# Changing a minibinder against TsaE

The target is the tRNA threonylcarbamoyladenosine biosynthesis protein TsaE from Sulfurivirga caldicuralii.

Target sequence: MRCEDEAATRALAERLAHCLVEHRAFEKGTVLALYGDLGTGKTFFARALIQALLPDARVKSPTYTLFERYDTSYGPVYHWDLYRLCEPEELEYVGLRDLLQPPCLHIVEWPEKGAGVLPDADITVSGQVCGEQCRLFTVQIGMELV

Starting binder: GLEIRFGPAKVKNKELKKEYEKLAEKAEKEQKSMSKKEKEELLKEVENFIAKVVKAKEPNAGVMEIEIN

Predicted starting complex, target first:
């Protein structure tokens, strides 16, 4: 059922967020790229990650603003949606270089739109439907965005 | 159900590579006999490992598949 897939996806994202904090990944800056079908969408996965660290956060895709900042006790979390990005160089104009300064976590939807400017992801999570009640999550560690 | 699969270990750090291979072997050999709770604990071990590799900034360290059905 969709409710069970949603709960499993949320649990996966929440555990990942807590593990990243527990191992202090923010201190060197972390880029987490999202693509594919993540069950109930990339934004749902990003929301679960952010809400694990900031439970009262109201998270929606920043499609028109490119990114939204969430201040957590572990450091800033930036949620990006690059769907409407016309060219990767726009990321330089919004100050990506400054925002990458640690500590930070960047959660990026549509990362391929930033190819050439967006740094390599430390983690890539992609999802696909593999059957009526089947979700497949592929997690790549250290994949370069090209 | 829950199934975790591992691609080839490409991580260069020797300690992390040993940990990768240990988790991959556990998933390959023990998963079918695990309870739901044991599989969830395995997934937590995998996510902790991912966080370690992320903190270490290891490039091209590996690929894992997590199937939920």
């Amino acid at each position: 059922m969709r409710c069970e897939d949603e709960a499993a996806t949320r649990a996966l994202a929440e555990r990942l967020a807590h593990c990243l904090v527990e191992h202090r990944a923010f201190e060197k800056g972390t880029v987490l790229a999202l693509y594919g079908d993540l069950g109930t969408g990339k934004t749902f996965f990003a929301r679960a990650l952010i809400q694990a660290l900031l439970p009262d956060a109201r998270v929606k895709s920043p499609t028109y603003t490119l990114f939204e900042r969430y201040d957590t006790s572990y450091g800033p979390v930036y949620h990006w949606d690059l769907y409407r990005l016309c060219e990767p160089e726009e990321l330089e104009y919004v100050g990506l270089r400054d925002l990458l300064q640690p500590p930070c976590l960047h959660i990026v939807e549509w990362p391929e739109k930033g190819a050439g400017v967006l740094p390599d992801a430390d983690i890539t999570v992609s999802g696909q439907v593999c059957g009526e009640q089947c979700r497949l999550f592929t997690v790549q560690i250290g994949m370069e965005l090209v | 159900g829950l199934e975790i699969r591992f691609g080839p270990a490409k991580v260069k750090n020797k300690e992390l590579k040993k940990e990768y291979e240990k988790l991959a072997e556990k998933a390959e050999k023990e998963q079918k006999s695990m309870s739901k709770k044991e599989k969830e604990e395995l997934l937590k071990e995998v996510e902790n490992f991912i966080a370690k590799v992320v903190k270490a900034k290891e490039p091209n360290a590996g690929v894992m598949e997590i199937e939920i059905n």

All structures and shifts in binding described here are predictions, not measurements.

## The binder's second strand and its neighbors

The first design changes N to F at position 60, M to F at 64 and E to M at 67, and is predicted to bind about as well as the parent sequence, which stays. F60 trades a backbone hydrogen bond with target G142 for packing against target I141, while binder A61 loses its hold on I141. These effects may cancel. Positions 64 and 67 keep their partners.

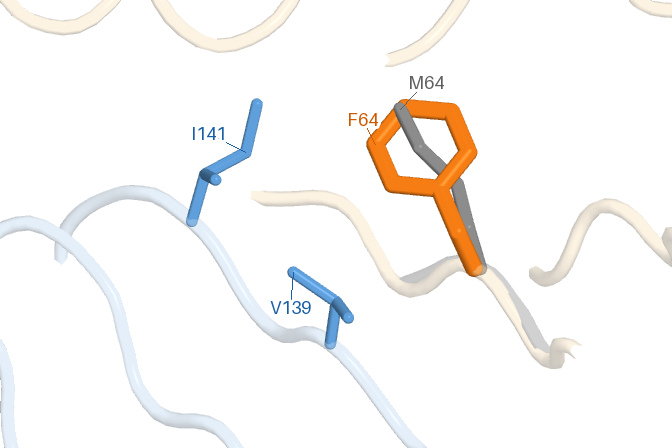
M to F at position 64, with the old side chain gray, the new one orange, and target V139 and I141 blue. Dashes in these pictures mark polar contacts in a single prediction; some don't hold up in repeat predictions, and the text doesn't count them.

If M to F at position 64 is introduced alone, predicted binding weakens. Either residue pairs with the backbone of target V139 and rests against I141, so the contacts do not explain the loss.

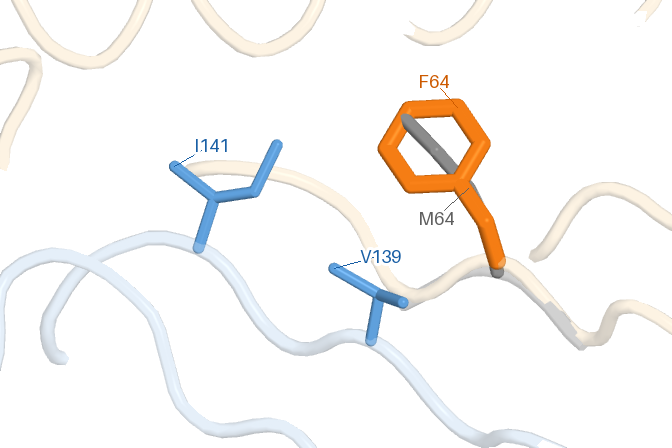
M to F at position 64, beside target V139 and I141.

Next come K to E at position 44, N to F at 60 and M to F at 64, and computed affinity improves. The phenylalanines sit as in the first design. On the binder's second helix, E44 reaches target R15, where K44 had no steady partner; an acid plausibly suits that positive neighbor better. All three changes enter the parent sequence.

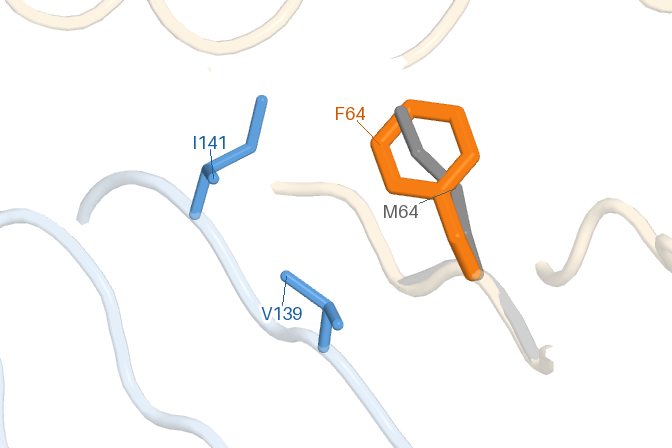
Target V139 and I141 around the M to F change at position 64.

With E to D at position 44, K to Q at 55 and I to G at 66, we'd expect far weaker binding than the parent's. No reliable complex emerges. In the parent, E44 touches target R15, K55 forms a salt bridge with target E27, and I66 lies against target L12. Shorter reach, lost charge or a floppier strand could each contribute.

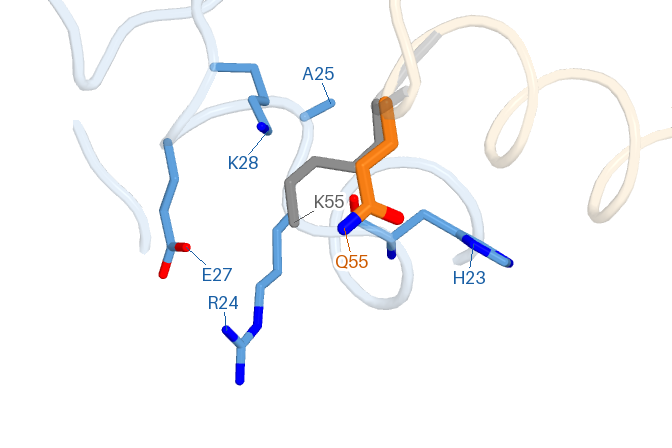
K to Q at position 55, near target R24, E27 and K28.

Carrying F to D at position 60, G to H at 62 and F to M at 64, the modelled complex appears far less stable, and the binder cannot be placed with confidence. All three positions meet target I141 in the parent, so charge or crowding near this hydrophobic residue may be responsible.

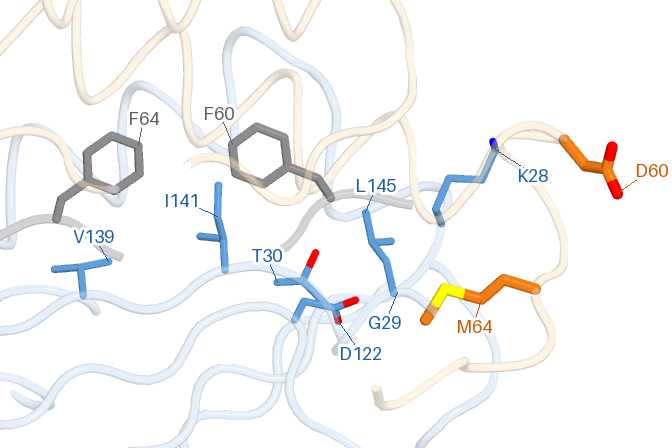
F to M at position 64 and F to D at 60, overlaid on the parent's pose near target V139 and I141.

Changing only F to I at position 60 gives a worse predicted binder. Where phenylalanine rests on target I141, isoleucine merely grazes I141, G142 and M143, and binder V63 loses target Q140. The shorter side chain seems to fill this spot poorly.

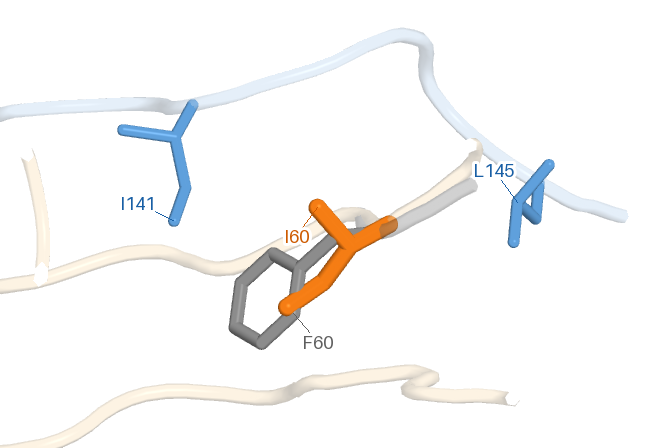
F to I at position 60, with target I141 and L145.

If E to M at position 67 is introduced, predicted binding stays about the same, and the parent is kept. Methionine retains target C134 and adds L136 without evident benefit. This design differs from the first only by E44, which suggests that E44 contributes to the earlier gain.

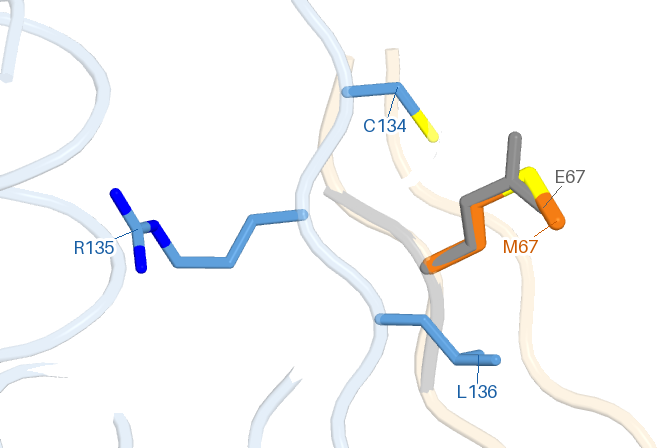
E to M at position 67, beside target C134, R135 and L136.

## Helix and strand contacts across the site

The next design changes L to Y at position 43, E to S at 47 and I to V at 68; computed affinity holds, and the parent stays. Y43 keeps target L12 and R15 and adds a hydrogen bond to the L12 backbone. S47 touches target C19 in place of L12 and R15, while binder E44 takes over the R15 salt bridge. V68 keeps target F137 but loses A8. Gains and losses may balance.

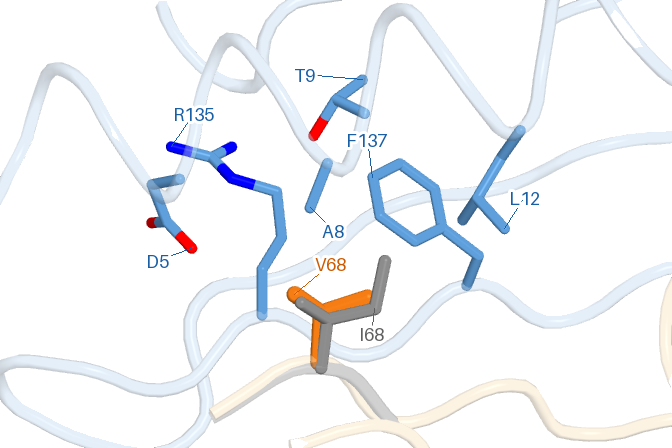
I to V at position 68, near target A8, R135 and F137.

For K to I at position 10, E to D at 47 and K to Y at 55, we'd expect much weaker binding. Position 10, on the binder's first strand, lets go of target L145. D47 and Y55 still touch the target, but the salt bridges to its R15 and E27 disappear. No single loss can be assigned the blame.

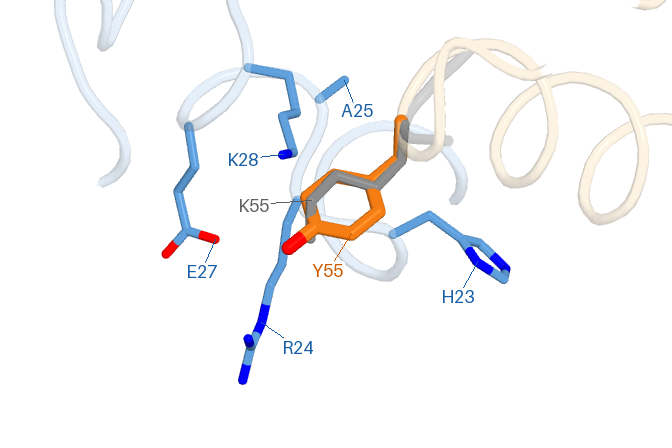
K to Y at position 55, among target H23, R24, E27 and K28.

Carrying F to L at position 60, the modelled complex appears far less stable than the parent's. Leucine still meets target I141, so the contacts leave the size of the drop unexplained. Together with isoleucine, it suggests that the aromatic ring supplies something beyond hydrophobicity.

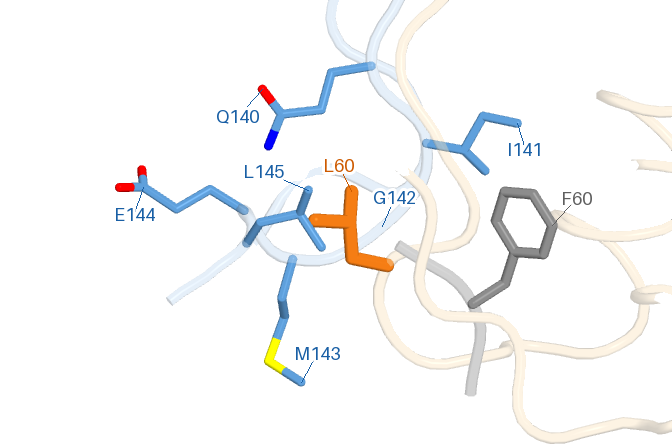
F to L at position 60, alongside target Q140 through L145.

Changing I to V at position 66 gives about as good a predicted binder as the parent, which is retained. The smaller residue loses target L12 but preserves the backbone hydrogen bond with target F137. Both side chains favor strands, which may matter more here than reach.

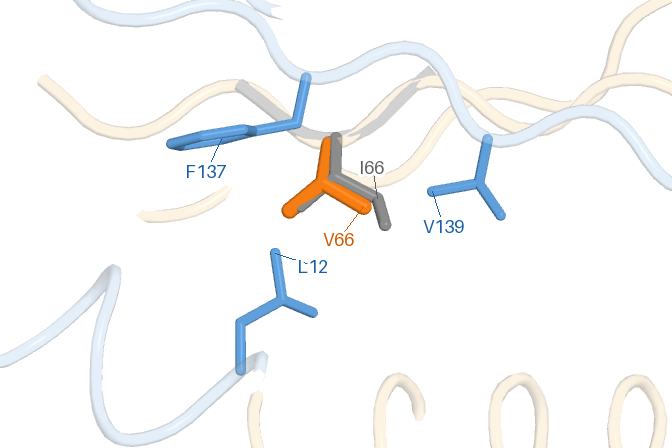
I to V at position 66, with target L12, F137 and V139.

## Along the binder's second helix

If E to K at position 47, F to L at 49 and F to T at 60 are introduced, predicted binding weakens sharply, leaving no dependable pose. Lysine puts positive charge where glutamate paired with target R15, and threonine removes the ring from target I141. Binder F49 has no steady target contact in the parent, though it might support the fold.

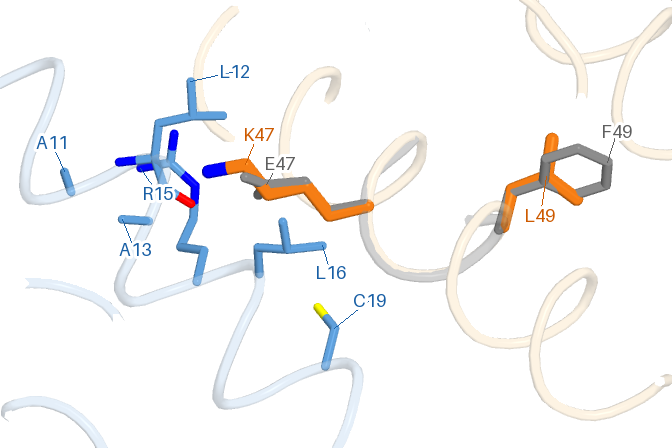
E to K at position 47 and F to L at 49, overlaid on the parent's pose near target L12, R15 and C19.

With A to S at position 24, A to E at 51 and V to I at 63, computed affinity falls steeply, and no convincing complex forms. Binder A51 nestles against target C19, L20 and H23, where a larger, charged residue probably fits badly. That remains an inference, since binder V63, against target Q140, and A24, on the binder's first helix without a steady target partner, change too.

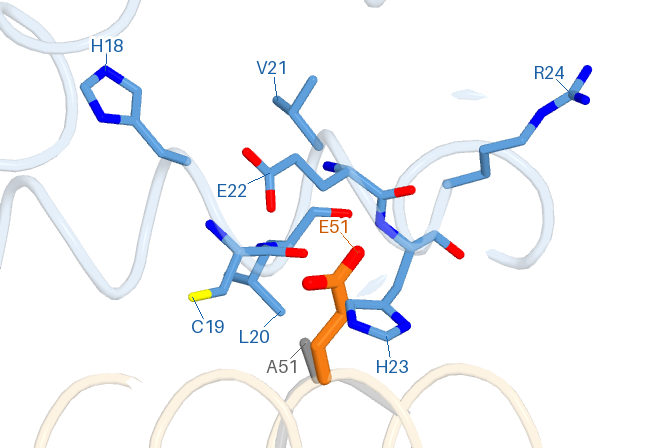
A to E at position 51, overlaid on the parent's pose beside target C19, L20 and H23.

Changing E to L at position 47 alone gives a better predicted binder, which becomes the parent sequence. Leucine gives up the salt bridge with target R15 but still lies against L12 and R15, and adds L16 and C19. Covering this largely hydrophobic patch apparently outweighs both the bridge and the contacts lost by binder I50, K52 and V54.

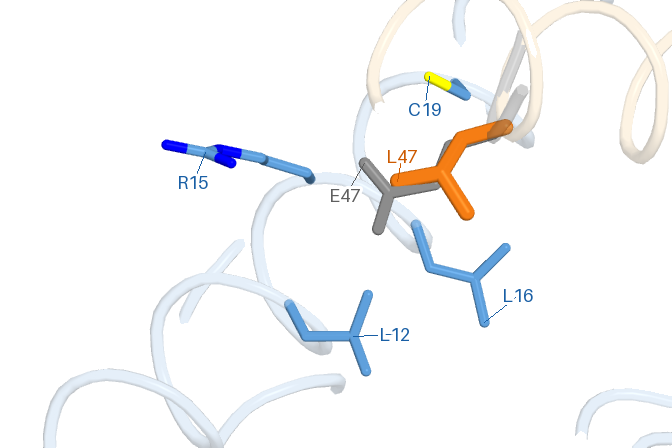
E to L at position 47, with target L12, R15, L16 and C19.

Carrying P to I at position 8, I to A at 50 and G to A at 62, the modelled complex appears less stable. Binder position 8 has no steady target partner either way. A50 still touches target I141, and A62 adds packing to its backbone bond with that residue. Lost bulk at 50 or crowding at 62 could matter, but the contacts do not settle it.

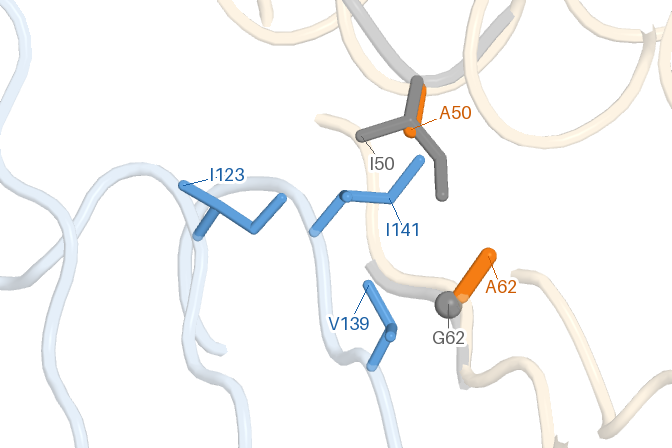
G to A at position 62 and I to A at 50, near target I123, V139 and I141.

If E to R at position 40 is introduced, predicted binding stays about the same, and the parent is kept. A salt bridge with target R15 gives way to neighboring positive charges, and binder L43 loses contact with R15. That bridge therefore seems to contribute little.

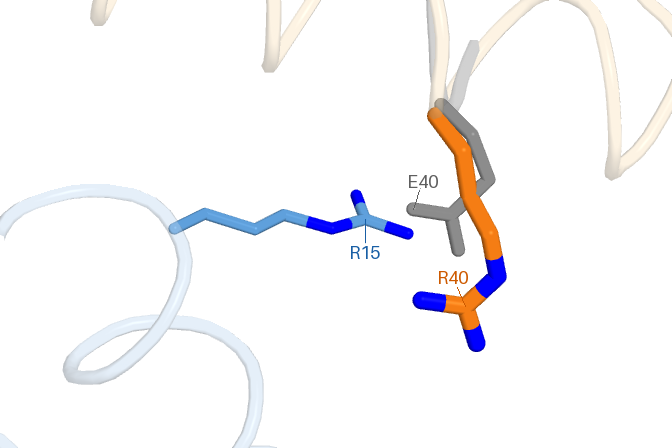
E to R at position 40, beside target R15.

## The interface as a whole

The best design, predicted to bind better than the start, carries K to E at position 44, E to L at 47, N to F at 60 and M to F at 64.

Final binder: GLEIRFGPAKVKNKELKKEYEKLAEKAEKEQKSMSKKEKEELLEEVLNFIAKVVKAKEPFAGVFEIEIN

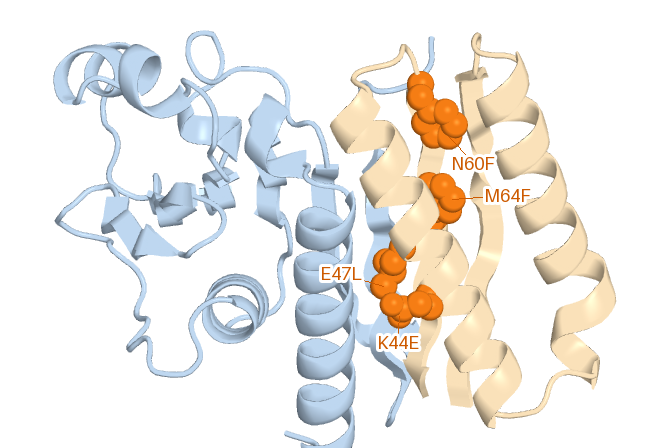
The whole complex, with the target pale blue, the binder pale orange and side chains that differ from the start as orange spheres.

On the binder's helix, the predictions favor leucine at 47 against target L12, R15, L16 and C19, and probably glutamate at 44. Evidence from combined changes also supports a small residue at 51 and lysine at 55, opposite target E27.

On the binder's strand, they favor backbone pairing from positions 62, 64, 66 and 68 to target I141, V139, F137 and R135, with phenylalanine at 60 against I141. F64 is carried along but is unfavorable alone. Position 66 accepts valine, 67 accepts methionine, and helix position 40 tolerates charge reversal.

The predictions argue most directly against replacing the ring at 60 with leucine or isoleucine. Less certainly, they discourage charge at 51, lysine or aspartate at 47, bulk at 62 and glycine at 66.